# A nanobody against a BolA family regulator, mutation by mutation

A glutamate on a helix marked this site on a BolA family transcriptional regulator from Alphaproteobacteria. Lysines and small residues surrounded it, with a loop and a strand nearby.

Target sequence: MTVRDTITKKLSEAFAPESLDVADESHLHEGHAGHRPGGETHFRVYIVSKAFEGKTRVDRHRMINTLLAPELSGSVHALAIHAHAPGENSRRPAPAEACKH

Starting nanobody (VHH) sequence: QVQLVESGGGVVQPGRSLRLSCAASGFTSSTIFMGWYRQAPGKQRELVARIGLIVGETNYADSVKGRFTISRDNSKNTMYLQMNSLKPEDTAVYYCAAEEFISSGTWYNHWGQGTQVTVSS

Folding the sequences together gives this model.
């Protein structure tokens, strides 16, 4: 079971989201990692859930980081979080162009 | 394919207990919850209890909290609903469900055939 699958399943159970996308963006940060095998080190999460109603951006990030603490203390170096309540403007940025550096 | 078979329904007096069972098979890696729903005549189907398959957290409808307990035996792929202190208002067809989160945005529920619970003098 991949790290992406683990993150996806944990988020699905914890937040019962209306929308969830977990993208492995490790290839966009190759300059630091070199050619080392180690995909699944950088993730971007887009999540829409009623669990975020009435929560600040800081609270939402804290909730997700707490849930995923084992992964963040292991192989995951970075986690970009886009967490929204239903009905908020939750447009997804174009991920490939946003991280071409 | 997901297969769900309920058993344990019946007619009982108020204040008594009943235990429902759901034998399950065919789960996928995207199956996130199992749960019990109920539907009384003329009413919408409502969630009674849900258990997560990843961490195992449970949730209950307010109307059953403290009286009903959901549990799961992973070795037998069987889910249970222990129903204590039954009331006439608990009369309904009870459905086992498996809840799958598919393709980053779609919840899909698989249903059993249902089992009747009747609480009556």
């Amino acid at each position: 079971m991949t790290v992406r699958d683990t993150i996806t399943k944990k988020l699905s159970e914890a937040f019962a989201p209306e929308s969830l996308d977990v993208a492995d963006e490790s290839h966009l940060h190759e300059g630091h990692a070199g050619h080392r095998p180690g995909g699944e080190t950088h993730f971007r999460v887009y999540i829409v859930s009623k669990a975020f109603e009435g929560k600040t951006r800081v609270d939402r990030h804290r909730m997700i980081n707490t849930l995923l603490a084992p992964e963040l203390s292991g192989s995951v170096h970075a986690l970009a979080i886009h967490a929204h309540a239903p009905g908020e403007n939750s447009r997804r940025p174009a991920p490939a162009e946003a991280c071409k550096h | 394919q997901v297969q769900l078979v309920e058993s344990g329904g019946g007619v009982v007096q108020p204040g008594r207990s009943l235990r429902l069972s759901c034998a399950a098979s065919g789960f996928t890696s995207s199956t996130i919850f199992m749960g019990w729903y109920r539907q009384a005549p003329g009413k919408q189907r409502e969630l009674v209890a849900r258990i997560g398959l990843i961490v195992g957290e449970t949730n209950y409808a307010d109307s059953v909290k403290g009286r009903f307990t959901i549990s799961r035996d992973n070795s037998k792929n069987t889910m249970y609903l222990q129903m204590n202190s039954l009331k006439p208002e608990d009369t309904a067809v009870y459905y086992c469900a498996a809840e799958e989160f598919i393709s980053s945005g779609t919840w899909y529920n698989h249903w059993g055939q249902g089992t009747q619970v009747t609480v009556s003098s």

All structures, and all verdicts on whether binding rose, fell or held, were computed rather than measured. Each design was made from the incumbent, the best design so far. Numbering runs sequentially along each chain, without an antibody scheme, and CDR1 to CDR3 are the nanobody's binding loops.

## 1. Val55 to Leu

Val55, in CDR2, became Leu. The starting nanobody had no reliable pose, so the valine's contacts were unknown. This design was predicted to bind far better and became the incumbent. Leu55 lay against target Lys10, Glu13 and Ala14, and its backbone hydrogen-bonded to Glu13. Leucine's extra reach probably let it cover the nonpolar parts of these helix residues.

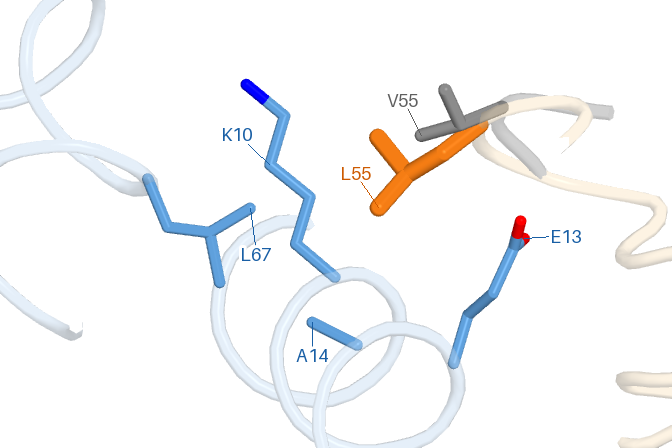
Val55 to Leu near target Lys10, Glu13, Ala14 and Leu67, with the old side chain gray, the new one orange and target residues blue. In every panel, a dashed line is a polar contact in that particular model; the discussion ignores those that don't recur across predictions.

## 2. Phe33 to Tyr

Phe33, a CDR1 residue resting on target Glu13, became Tyr. The mutation was predicted to be very harmful, and no dependable pose remained. Tyrosine adds only a hydroxyl, which may have lacked room or a hydrogen-bonding partner.

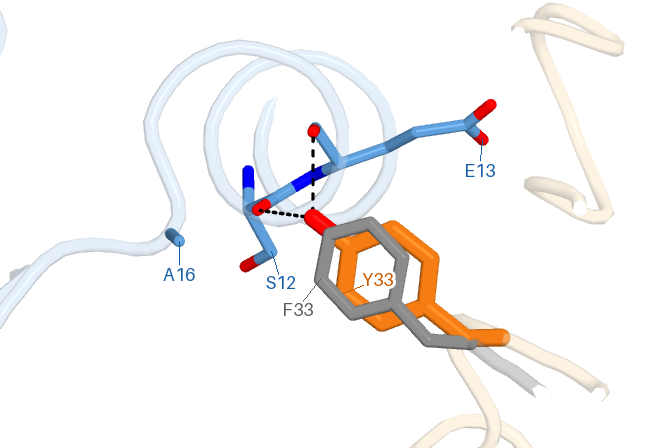
Phe33 to Tyr beside target Ser12, Glu13 and Ala16.

## 3. Leu55 to Ala and Glu57 to Met

In CDR2, Ala replaced Leu55, which covered target Lys10, Glu13 and Ala14, and Met replaced Glu57, whose backbone bonded to Glu13 despite their like charges. The pair was predicted to bind worse. Both backbone hydrogen bonds survived and Met57 touched target Glu13 and Ala14, but Ala55 made none of leucine's packing contacts. That loss plausibly outweighed any relief of charge repulsion.

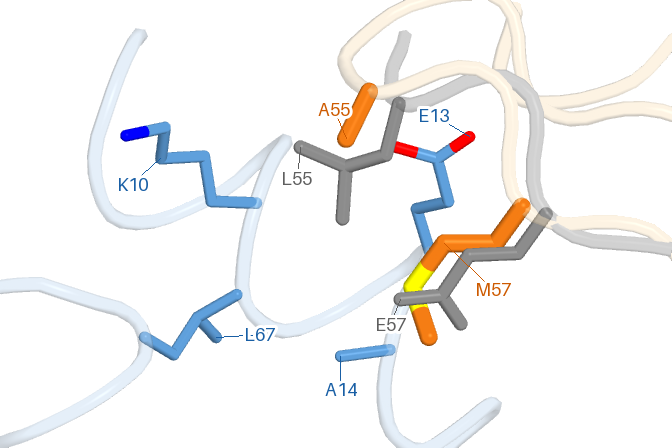
Leu55 to Ala and Glu57 to Met with target Lys10, Glu13, Ala14 and Leu67.

## 4. Ser29 to Glu and Ile32 to Ser

In CDR1, Ser29, whose backbone hydrogen-bonded to target Lys9, became Glu, while Ile32, lying across target Lys9, Ser12 and Glu13, became Ser. Together they were predicted to be severely damaging, and the nanobody could not be placed reliably. Losing isoleucine's nonpolar bulk was a plausible cause, though neither mutation was tested alone.

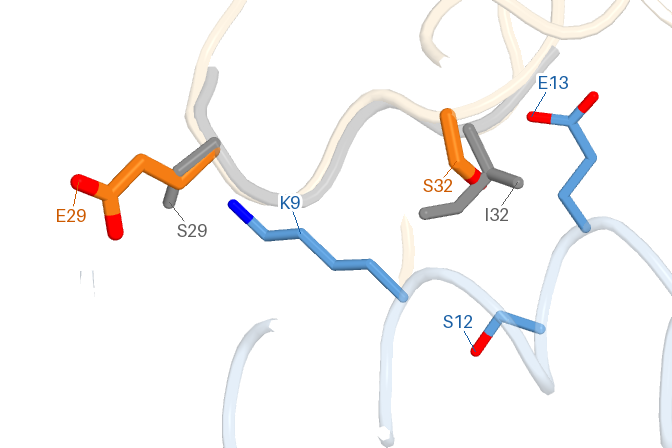
Ser29 to Glu and Ile32 to Ser, laid onto the incumbent's pose near target Lys9, Ser12 and Glu13.

## 5. Phe101 to Trp

Phe101 in CDR3, which contacted target Ser12, Pro17 and Leu20, was enlarged to Trp. The result was predicted to bind much worse. Trp101 kept those partners and also reached target Glu18 and Ser19, so the contacts did not explain the decline. Touching more of a surface need not mean fitting it better.

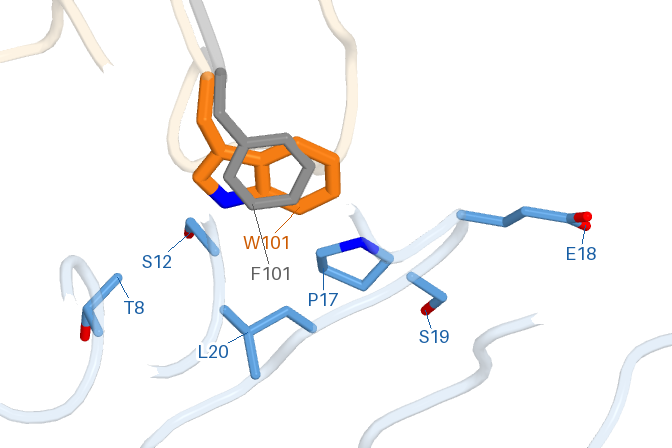
Phe101 to Trp among target Ser12, Pro17, Glu18, Ser19 and Leu20.

## 6. Phe33 to Gly

Gly replaced the nanobody's Phe33, removing the ring that leaned on target Glu13. This was predicted to be highly damaging, with no credible pose. Stripping the side chain probably left a gap and loosened CDR1.

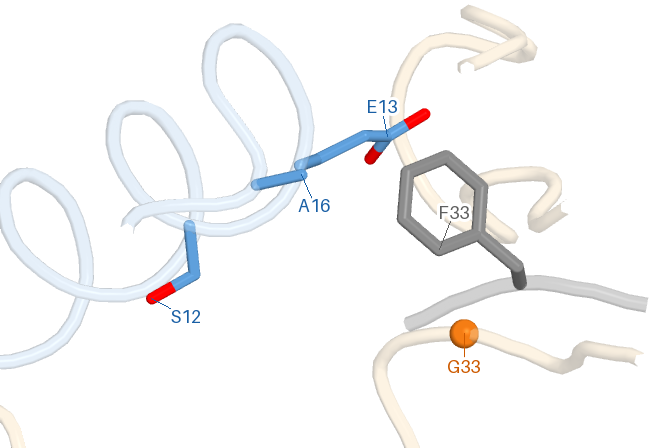
Phe33 to Gly beside target Ser12, Glu13 and Ala16.

## 7. Trp107 to Phe

Trp107 in CDR3 sat against target Ala16 and hydrogen-bonded to the backbone of Pro17. With Phe in its place, the nanobody was predicted to bind far worse and had no settled pose. Phenylalanine is smaller and lacks the indole NH, so both the packing and the bond may have mattered.

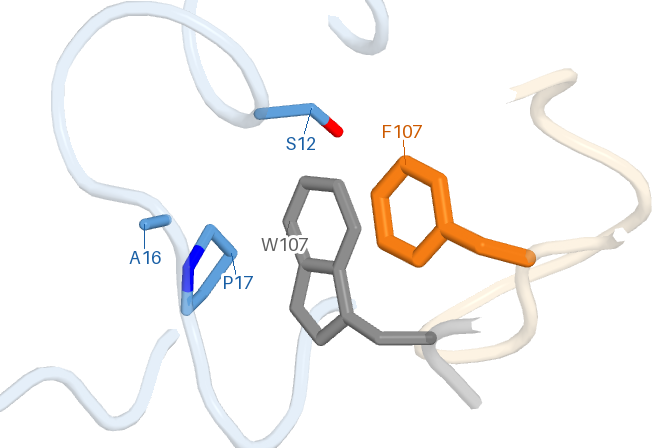
Trp107 to Phe near target Ser12, Ala16 and Pro17.

## 8. Ile32 to Arg and Phe101 to Tyr

Nanobody Ile32, which touched target Lys9, Ser12 and Glu13, became Arg, and nanobody Phe101, which touched target Ser12, Pro17 and Leu20, became Tyr. The combination was predicted to be very harmful, leaving the pose uncertain. Both mutations put polar groups where nonpolar side chains had packed, and either could have been responsible.

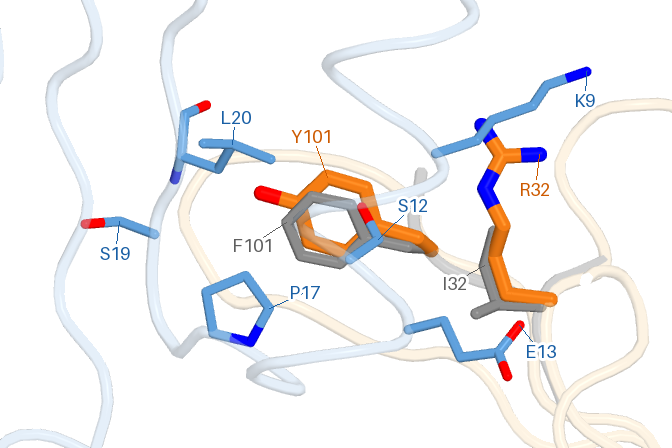
Ile32 to Arg and Phe101 to Tyr, laid onto the incumbent's pose near target Lys9, Glu13, Pro17 and Leu20.

## 9. Gly52 to His

Gly52 in CDR2, which only grazed target Glu13, became His. Much worse binding was predicted, without a trustworthy pose. A ring here may have crowded the loop where it closed around the glutamate.

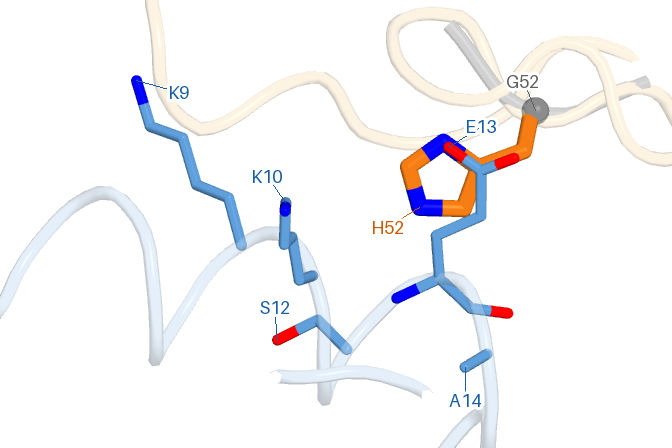
Gly52 to His, overlaid on the incumbent's pose near target Ser12, Glu13 and Ala14.

## 10. Ser104 to Asp

Asp replaced Ser104, a CDR3 residue in marginal contact with target Leu20 and Arg92. The mutation was predicted to be strongly damaging, and no clear pose emerged. Despite the nearby arginine, a carboxylate may have been costly to pull out of water beside the target's strand.

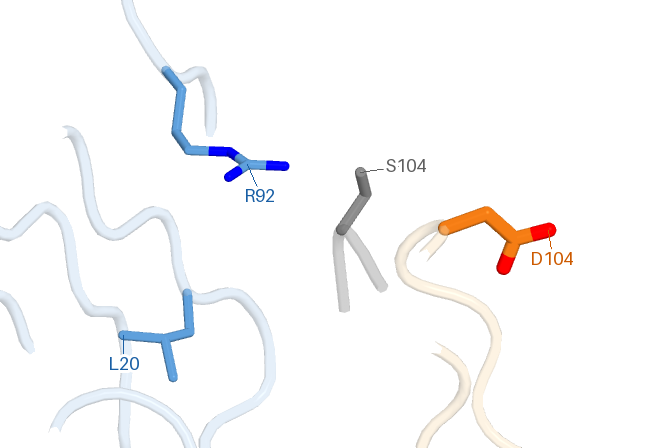
Ser104 to Asp, overlaid on the incumbent's pose near target Leu20 and Arg92.

## 11. Leu55 to Asp

The nanobody's Leu55, nestled against target Lys10, Glu13 and Ala14, became Asp. This design was predicted to bind far worse and lacked a reliable pose. Aspartate probably sacrificed nonpolar packing while bringing a repelling charge toward Glu13.

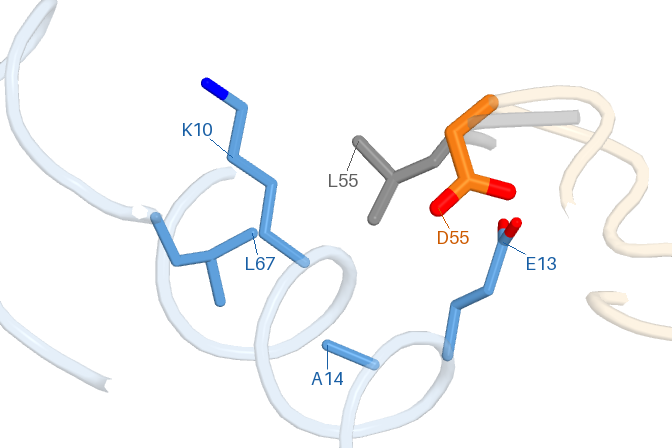
Leu55 to Asp, laid onto the incumbent's pose near target Lys10, Glu13, Ala14 and Leu67.

## 12. Gly56 to Ser

Gly56 in CDR2, whose backbone hydrogen-bonded to target Glu13, became Ser. The addition was predicted to be very harmful, and the pose became doubtful. Glycine allows backbone angles that other residues resist, and this turn may have needed them.

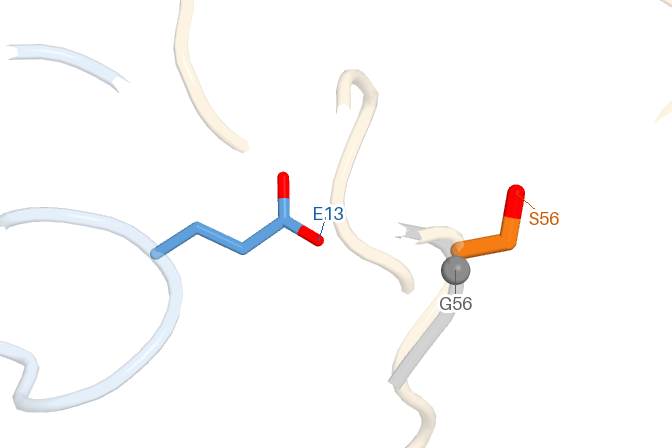
Gly56 to Ser beside target Glu13.

## 13. Glu57 to Phe and Ser104 to Gly

Nanobody Glu57, which bonded through its backbone to target Glu13 and held a like charge near it, became Phe. Nanobody Ser104, which brushed target Leu20 and Arg92, became Gly. The pair was predicted to be advantageous, and both mutations entered the incumbent.

Phe57 kept the backbone bond and settled on target Ala14, which the nanobody's Leu55 no longer covered. Gly104 made no lasting contact. Trading repulsion for packing was a likely benefit, but the two mutations' effects could not be separated.

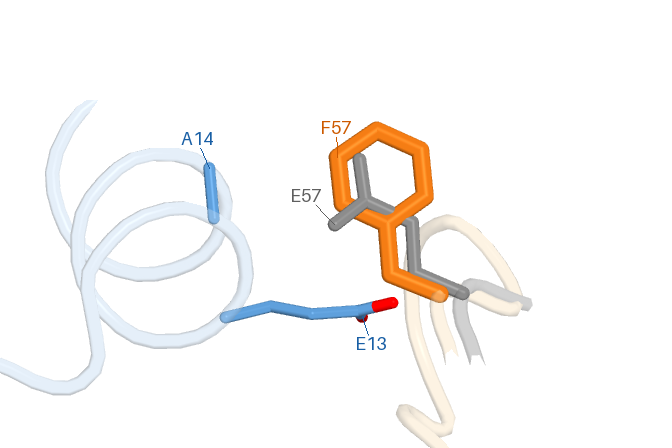
Glu57 to Phe beside target Glu13 and Ala14.

## 14. Phe33 to Leu and Gly52 to Ala

Nanobody Phe33, now against target Glu13 and Ala16, became Leu, and nanobody Gly52, just within reach of Glu13, became Ala. The design was predicted to bind much worse than the new incumbent, with no convincing pose. Loss of the flat ring, crowding by the added methyl, or both could have explained it.

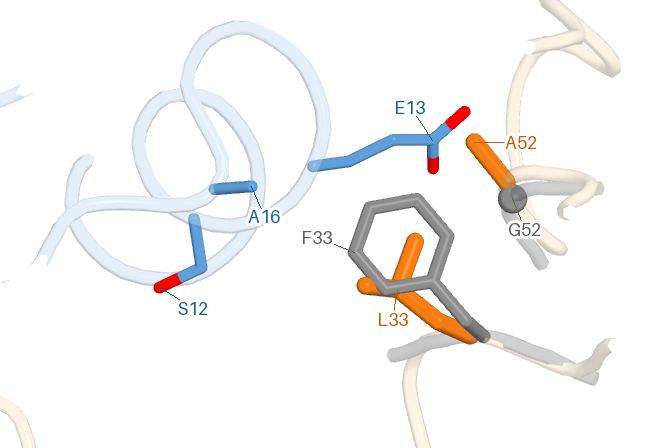
Phe33 to Leu and Gly52 to Ala, laid onto the incumbent's pose near target Ser12, Glu13 and Ala16.

## 15. Ser103 to Gly

Ser103 in CDR3, which had no persistent target contact, became Gly. The mutation was predicted to be helpful and was carried forward. Gly103 had no regular partner either, but its neighbors' contacts shifted. Nanobody Gly104 gained a backbone-to-backbone hydrogen bond with target Leu20, and nanobody Phe101 exchanged target Ser12 for Glu18. A more pliable loop probably settled more easily along the strand.

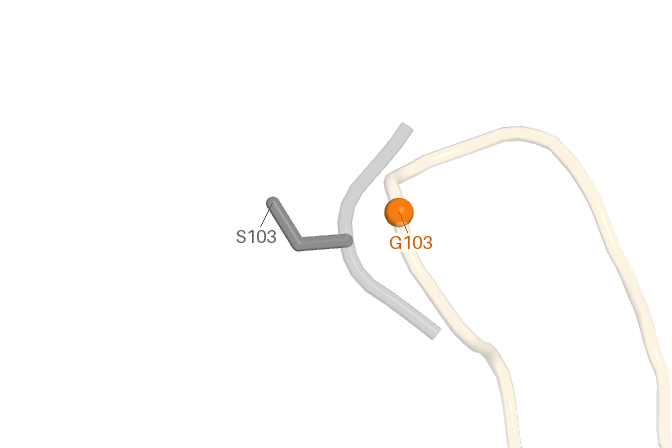
Ser103 to Gly, with no target residue close enough to draw.

## 16. Phe33 to Ser and Phe101 to Thr

Ser replaced nanobody Phe33, which met target Glu13 and Ala16, and Thr replaced nanobody Phe101, which spanned target Pro17 through Leu20. These mutations were predicted to be severely damaging, and the pose was unresolved. Small polar side chains presumably could not cover the same surface, though each one's share was unknown.

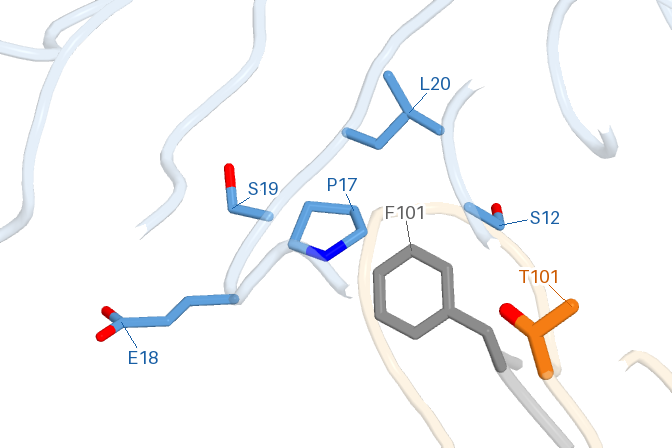
Phe101 to Thr, overlaid on the incumbent's pose near target Pro17, Glu18, Ser19 and Leu20.

## 17. Leu55 to Ala

Nanobody Leu55, packed against target Lys10 and Glu13 and backbone-bonded to the latter, became Ala, this time alone. Far worse binding was predicted, with no dependable pose. Together with the Val and Asp variants, this suggested that the position needed a nonpolar side chain with leucine's reach.

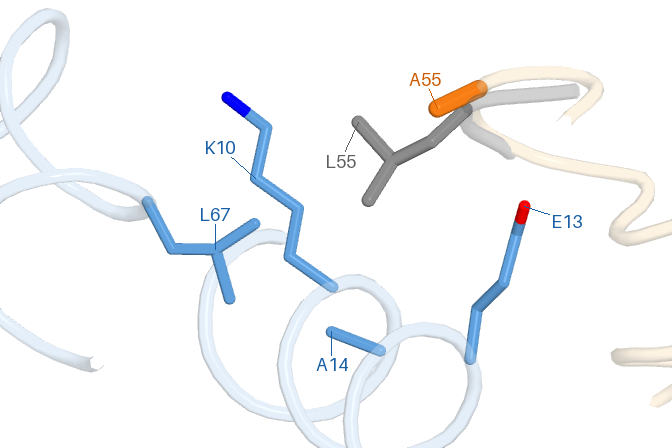
Leu55 to Ala, laid onto the incumbent's pose near target Lys10, Glu13, Ala14 and Leu67.

## What the predictions favored

Design 15 was the best overall and was predicted to bind far better than the start. It carried Val55 to Leu, Glu57 to Phe, Ser103 to Gly and Ser104 to Gly, and its interface was modelled with confidence.

Final sequence: QVQLVESGGGVVQPGRSLRLSCAASGFTSSTIFMGWYRQAPGKQRELVARIGLILGFTNYADSVKGRFTISRDNSKNTMYLQMNSLKPEDTAVYYCAAEEFIGGGTWYNHWGQGTQVTVSS

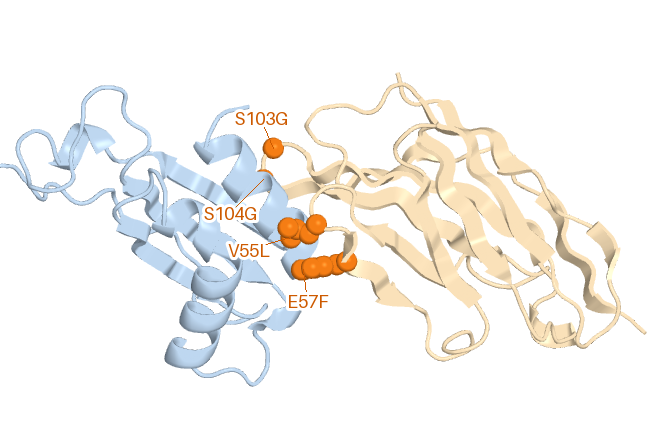
The final complex, with the target pale blue, the nanobody pale orange and side chains that differ from the start as orange spheres.

Target Glu13 anchored the modelled interface, hydrogen-bonding with the CDR2 backbone from Leu53 through Phe57. In that loop the predictions favored glycine at 52 and 56, leucine at 55 and, less certainly, phenylalanine over glutamate at 57. In CDR1 they favored nonpolar Ile32 and an unsubstituted Phe33 ring against the helix, while the backbone of Ser29 held target Lys9.

In CDR3 they favored Phe101 along target Pro17 through Leu20, Trp107 on the target's loop, and glycines at 103 and 104, which apparently let the backbone meet the strand. They argued against acidic side chains at nanobody positions 55 and 104, added bulk at the CDR2 glycines, and even conservative replacements of Phe33, Phe101 or Trp107.